# Ranking Nanobody Variants Against the Vsr Endonuclease

The target was the bacterial DNA mismatch endonuclease Vsr.

Target sequence: MTDIWSREKRSEVMSLIRSRGNKATELRLIDIFREFGITGWRRNHPLLGKPDFTFRHGKVVVFVDGCFWHGCPKYYRRPSSNQKFWDTKIASNRKRDRRVGRELRREGWKVVRIWQHQLVKAAGVAGRVIRALELK

Starting nanobody (VHH), numbered sequentially along the chain: QGQLVESGGGLVQPGGSLRLSCADAGSTSGSVALAWYRQAPGKERELVARIIIGGLIDYADFVKGRFTISRDNAKSTLYLQMNSLKPEDTAMYYCARVTRIGAGARRYWGQGTRVTVSA

Here is the predicted structure of the unmutated complex.
């Protein structure tokens, strides 16, 4: 069976993946910010690529990338079915990530990209954000 | 919170070495970075080196491998090993502890220790 996913099942699975990772990762990063005294972040700031967090003071943006959606080198596993669709989707996301990063940096933003799996190591994540804010 | 107390400054010839110490920098509960800054007469205070939580270390470009920042957790002491000193390294050197960063940054400073590099 070359495609075990109906169109409706694919939409459902994509919705579950987005829902499962996005809210939990944002809440986890907020906990990390609070634990390490990192202040001045905003959510929903209107910038290219819709960063998860923005520090207007210091011009830092933070993206938290889902390991599946952005093809994390460590934990991404190519799906067993509908591989052409998923390969194309991942490649498109990666190309967009690179373009967004270039444009934001051209506008003077420092860009921090964090893989979802890295959030378990709170001090490491915090350190990267602190470094970006201190380099101002 | 403990008081930051620097020591180890002094007069040294060009090419010489000094080791600066910052006692009580190890009151690290809540600290996210520890740093050395310097201020030469008539200049603004500038970063020399810092240790960031998570193990990251940054050096200012002017250090060029001559200085090494380190920390002894058991002694609650931050160090700056300064080798190959130059006259332009003459400044007051300050230890700093950072407990909050971003819009409400909080830095705690020591009183400083003077380093003079002259022939």

All structures and binding changes described here were predicted by computation, not measured.

## 1. Arg50→Gly + Asp58→Ser

The substitutions Arg50→Gly + Asp58→Ser in CDR2 reduced predicted binding relative to the starting design. Binder Arg50 had formed a salt bridge with target Glu134, and binder Asp58 another with target Arg131. The variant could not be placed reliably on Vsr. Small, uncharged residues cannot form such bridges, which may explain the loss, although the two effects were not separated. The starting design remained the current lead.

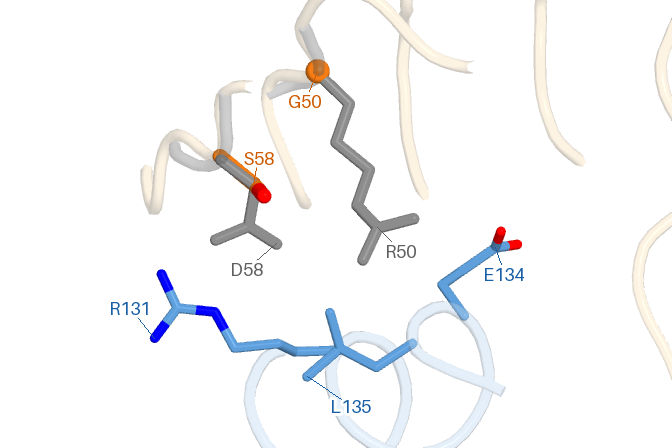
Arg50→Gly + Asp58→Ser overlaid on the starting pose near target Arg131, Glu134 and Leu135, with old side chains in gray, new ones in orange and target residues in blue. Each close-up shows one of several predicted models, with close polar atoms joined by dashes; the text goes by what most predictions agree on, which may be fewer bonds.

## 2. Ile52→His

Ile52→His in CDR2 was predicted to be deleterious and was not kept. The isoleucine had rested against Gly127, Ile130 and Arg131 on a target helix. No dependable pose emerged for the variant. Glycine leaves a shallow patch on a helix that an aliphatic side chain can cover, and the flat, more polar histidine ring probably suited it less well.

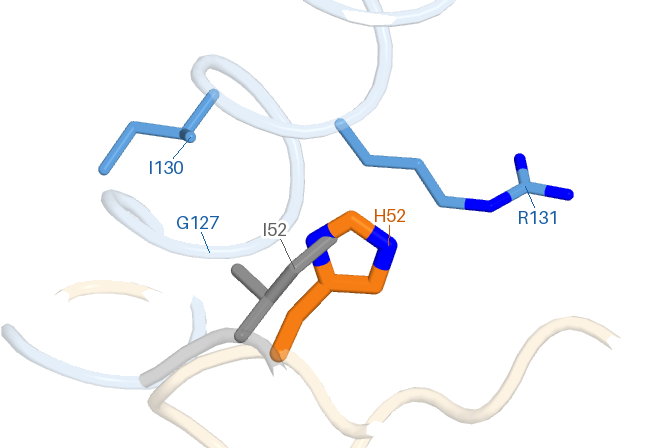
Ile52→His beside target Gly127, Ile130 and Arg131.

## 3. Ile53→Leu + Leu56→Ile

With Ile53→Leu + Leu56→Ile in CDR2, predicted binding was weaker, so the current lead stood. Binder Ile53 had contacted target Phe36, while binder Leu56 lay along target Gly127, Arg128 and Arg131. The variant's placement was uncertain. Both substitutions preserved size and hydrophobicity while moving a branch point, suggesting that shape mattered at one or both positions.

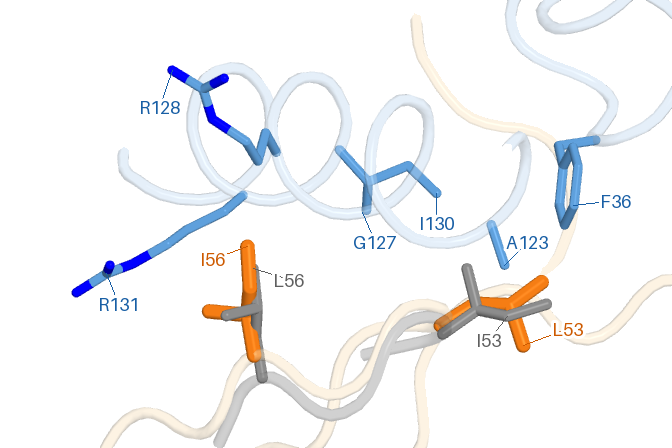
Ile53→Leu + Leu56→Ile near target Phe36, Gly127, Arg128 and Arg131.

## 4. Leu56→Glu

Leu56→Glu lowered predicted binding and was set aside. A carboxylate might seem a natural partner for target Arg128 and Arg131, but no well-defined complex resulted. Arginine also has a nonpolar stem, and the leucine's fit against those stems and target Gly127 may have been worth more than an added charge.

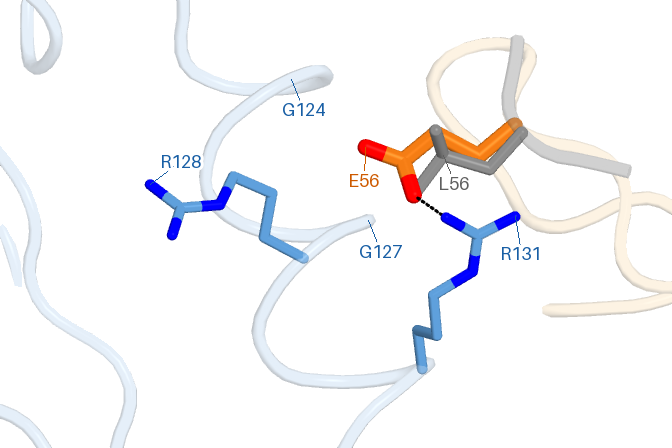
Leu56→Glu beside target Gly124, Gly127, Arg128 and Arg131.

## 5. Ala103→Ser

Ala103→Ser in CDR3 was predicted to be neutral and was not carried forward. The alanine's backbone had hydrogen-bonded to Thr39 in a target loop. Serine kept this interaction and also bonded backbone to backbone with that threonine. Since the binder contributed its main chain in both cases, the new hydroxyl apparently added little.

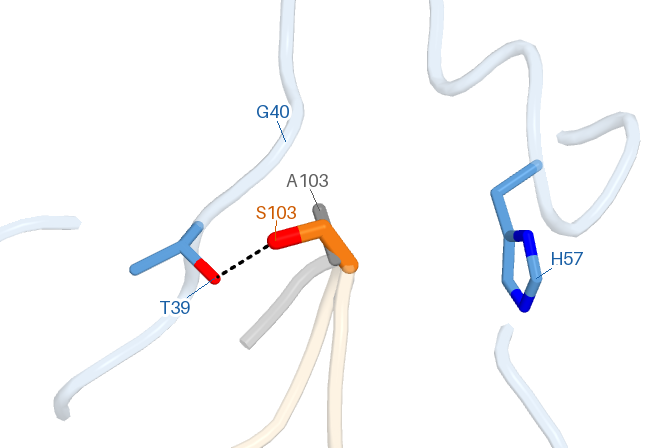
Ala103→Ser near target Thr39, Gly40 and His57.

## 6. Gly104→Glu

Gly104→Glu in CDR3 made predicted binding far stronger, and the variant became the current lead. Glycine had only grazed target Thr39, whereas glutamate packed against it and hydrogen-bonded to it through the binder's backbone. No salt bridge appeared. The benefit may therefore have come from closer contact and from replacing a flexible glycine, which could steady the loop.

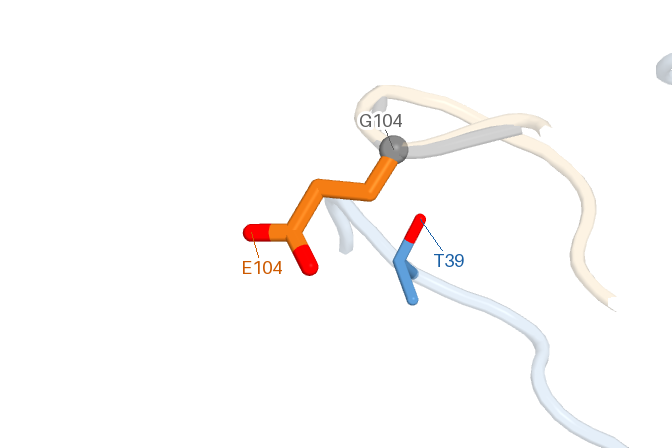
Gly104→Glu beside target Thr39.

## 7. Ala33→Ile + Leu56→Ile

Ala33→Ile + Leu56→Ile improved predicted binding, and both substitutions entered the current lead. In CDR1, Ala33 had made no consistent contact, but the larger isoleucine reached target Ile130 and Glu134. In CDR2, Ile56 retained the leucine's contacts with target Gly127, Arg128 and Arg131. Meanwhile, binder Arg50 lost its packing and salt bridge with target Glu134 and lay near the like charge of target Arg131.

The added packing at position 33 plausibly outweighed that cost, though neither substitution was tested alone. The tolerance of Ile56 here also hinted that Ile53→Leu had been the liability in step 3, albeit in a different background.

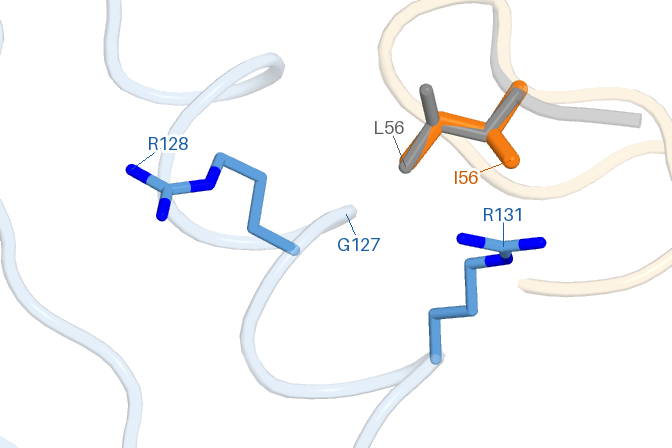
Leu56→Ile against target Gly127, Arg128 and Arg131.

## 8. Arg100→Asp + Ile101→Arg

The CDR3 pair Arg100→Asp + Ile101→Arg was predicted to be strongly deleterious and was discarded. Binder Arg100 had only brushed target Gly37 and Thr39. Binder Ile101, however, had hydrogen-bonded to both through its backbone while nestling among target Ile38, Ile130, Leu133 and Glu134. The variant had no reliable binding geometry. Putting a long, charged side chain into that largely nonpolar site was probably costly, although the charge reversal at position 100 could also have contributed.

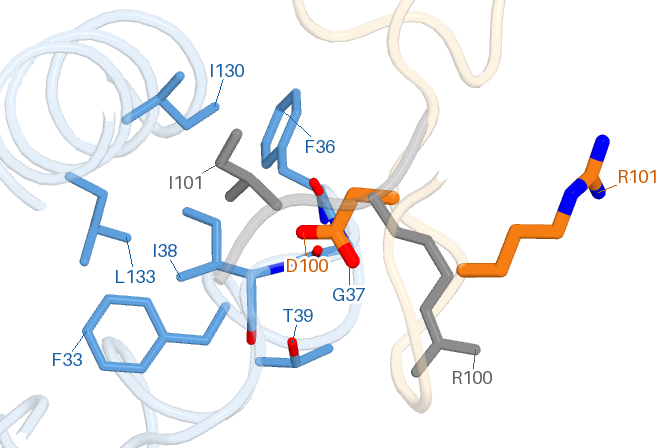
Arg100→Asp + Ile101→Arg overlaid on the current lead's pose near target Gly37, Ile38, Thr39, Ile130 and Leu133.

## 9. Gly54→Met

Predicted binding fell sharply with Gly54→Met in CDR2, and glycine was retained. It had lightly touched target Ala123 and Gly124, whereas methionine packed against Ala123. Binder Arg50 regained its salt bridge with target Glu134, but binder Ile56 and Asp58 lost packing against target Arg128 and Arg131, respectively. These mixed changes did not readily explain so large a loss. The loop may have needed glycine's small size or backbone freedom.

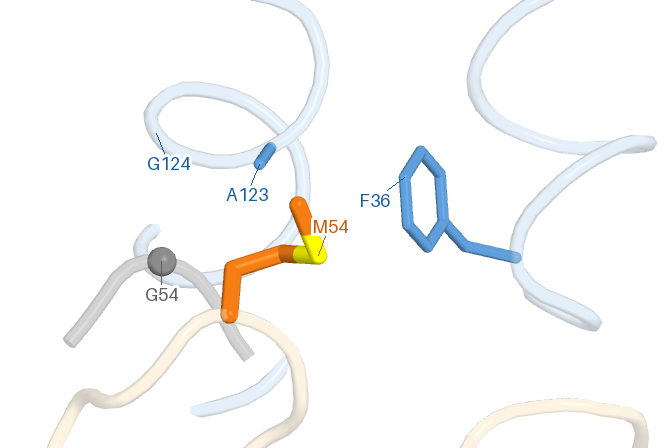
Gly54→Met near target Phe36, Ala123 and Gly124.

## 10. Arg100→Asn

Arg100→Asn in CDR3 gave weaker predicted binding than the current lead and was dropped. Arginine had made glancing contact with target Gly37 and Thr39, and asparagine skimmed only Gly37. So small a difference left the result largely unexplained, though arginine's length or charge may have supported the loop indirectly.

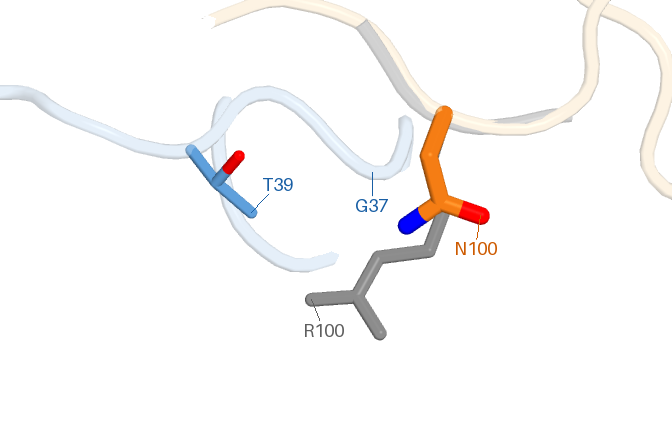
Arg100→Asn beside target Gly37 and Thr39.

## 11. Ile52→Thr + Thr99→Asn

After Ile52→Thr + Thr99→Asn, predicted binding was greatly reduced, and neither substitution was kept. Binder Ile52 had covered target Gly127, Ile130 and Arg131, while Thr99 in CDR3 had scarcely reached target Phe36 and Gly37. The new contacts could not be modelled with confidence. As in step 2, a more polar residue at position 52 may have undermined packing on the helix, but an effect at position 99 could not be excluded.

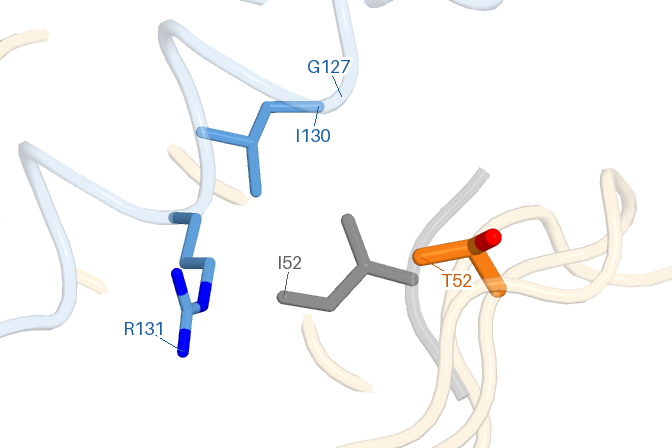
Ile52→Thr overlaid on the current lead's pose beside target Gly127, Ile130 and Arg131.

## 12. Ile53→Phe + Gly102→Thr

Ile53→Phe + Gly102→Thr left predicted binding far weaker, so the current lead was unchanged. Binder Ile53 had fitted against target Phe36 and Ala126, and Gly102 in CDR3 had lain at the edge of target Thr39 and His57. The variant settled into no trustworthy pose. The aromatic ring may have been too bulky, or the branched threonine may have distorted CDR3; this step could not distinguish the two.

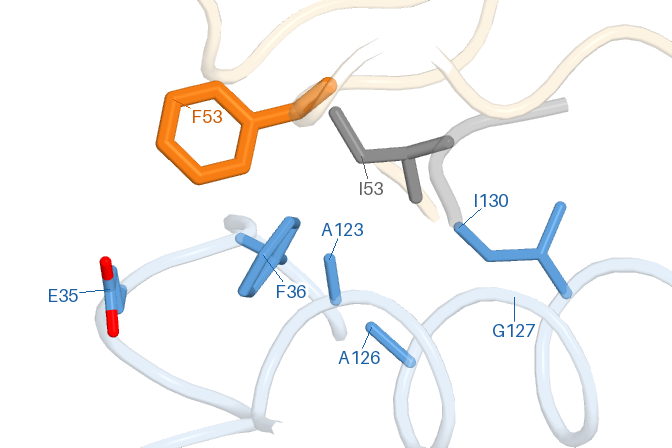
Ile53→Phe near target Phe36, Ala123, Ala126, Gly127 and Ile130.

## 13. Ile101→Val + Ala103→Gln

The CDR3 pair Ile101→Val + Ala103→Gln was predicted to be beneficial and joined the current lead. Valine no longer reached target Leu133, but it preserved the backbone hydrogen bonds to target Gly37 and Thr39 and the packing against Ile38, Ile130 and Glu134. Glutamine kept the alanine's backbone bonds to target Thr39 and extended to pack against His57. Elsewhere, the backbone of binder Tyr59 gained a hydrogen bond to target Lys136, while binder Asp58 lost packing against target Arg131 but kept its salt bridge.

Valine apparently retained enough branched, nonpolar surface while glutamine widened the interface, although their separate contributions were unknown.

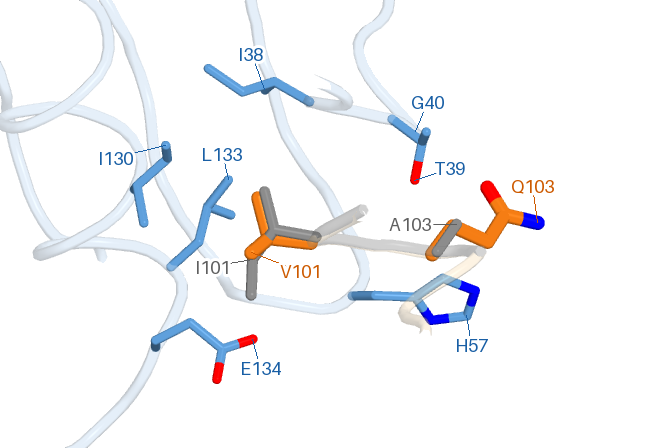
Ile101→Val + Ala103→Gln among target Ile38, Thr39, His57, Ile130, Leu133 and Glu134.

## 14. Arg50→Tyr + Gln103→Glu

Arg50→Tyr + Gln103→Glu caused a large drop in predicted binding and was rejected. Despite lying near target Arg131, binder Arg50 had hydrogen-bonded to the backbone of target Glu134. Binder Gln103 had engaged target Thr39 and His57. The variant's orientation on Vsr was unresolved. A rigid tyrosine may have failed to reproduce the arginine's bond, and glutamate, though shaped like glutamine, brought a charge that may have been poorly accommodated.

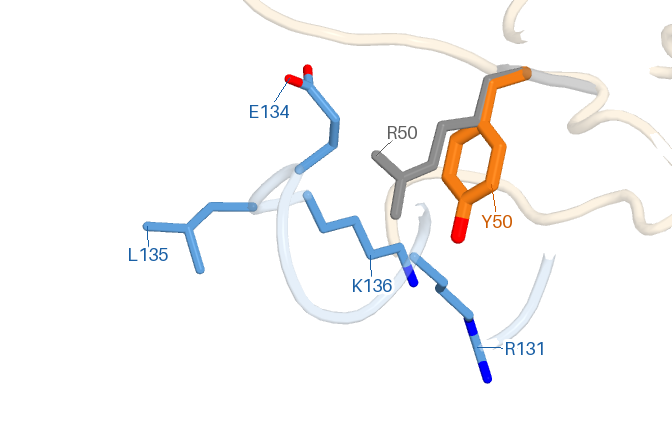
Arg50→Tyr overlaid on the current lead's pose near target Arg131, Glu134, Leu135 and Lys136.

## 15. Arg50→Glu + Gln103→Tyr

Arg50→Glu + Gln103→Tyr was predicted to be highly deleterious, leaving the current lead in place. No convincing complex was obtained. Glutamate at position 50 could in principle attract target Arg131, but it would forfeit the arginine's hydrogen bond to target Glu134 and might repel that residue. Tyrosine might also have crowded target His57, where glutamine had fitted. Either substitution could have been responsible.

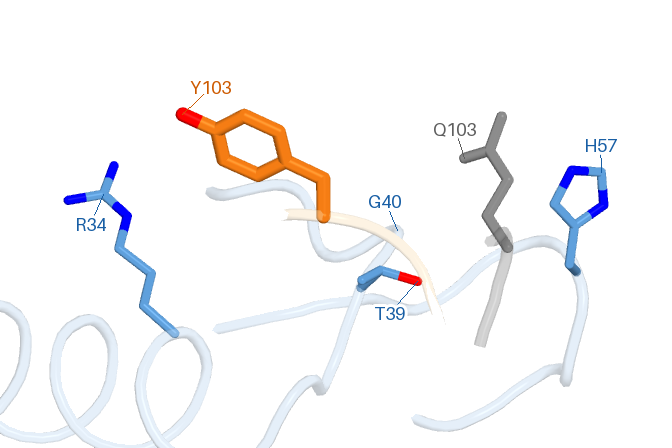
Gln103→Tyr overlaid on the current lead's pose near target Arg34, Thr39, Gly40 and His57.

## The final design

The best-ranked variant came from step 13 and carried Ala33→Ile + Leu56→Ile + Ile101→Val + Ala103→Gln + Gly104→Glu. Its predicted binding was far stronger than that of the starting design, and its interface was modelled with confidence.

Final sequence: QGQLVESGGGLVQPGGSLRLSCADAGSTSGSVILAWYRQAPGKERELVARIIIGGIIDYADFVKGRFTISRDNAKSTLYLQMNSLKPEDTAMYYCARVTRVGQEARRYWGQGTRVTVSA

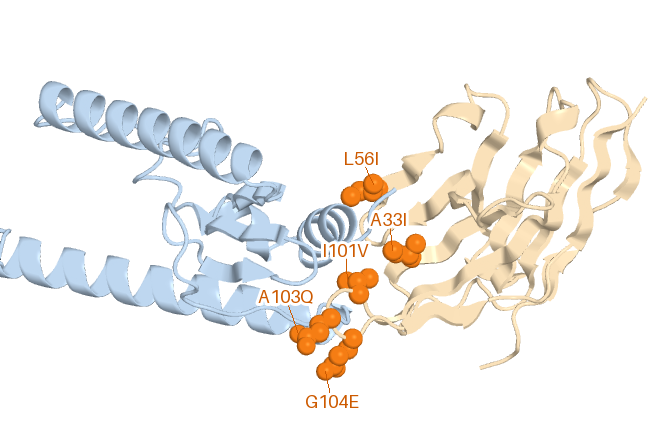
The final complex, with Vsr in pale blue, the nanobody in pale orange and side chains that differ from the start as orange spheres.

## What the predictions favored

On the target's helical surface, the predictions favored aliphatic side chains. Binder Val32, Ile33, Ile52, Ile53 and Ile56 together covered target Phe36 and the helix face from Gly127 to Arg131, extending to Glu134.

Along the target loop from Gly37 to Thr39, they favored backbone hydrogen bonds from CDR3 positions 101, 103 and 104. The best combination placed a branched, nonpolar residue at 101, glutamine at 103 against target His57, and glutamate at 104 against target Thr39.

Complementary charges completed the interface, with binder Asp58 paired to target Arg131 and binder Arg107 to target Glu134, while framework Leu47 and CDR2 Tyr59 met target Lys136. Retaining binder Arg50 and Arg100 was also favored, although Arg50 was only ever replaced alongside another residue.

The predictions argued against polar residues at binder position 52, a negative charge at 56 and bulk at 54. On the less direct evidence of paired substitutions, they also disfavored reshaping Ile53, placing a charge at 101 and enlarging Gly102.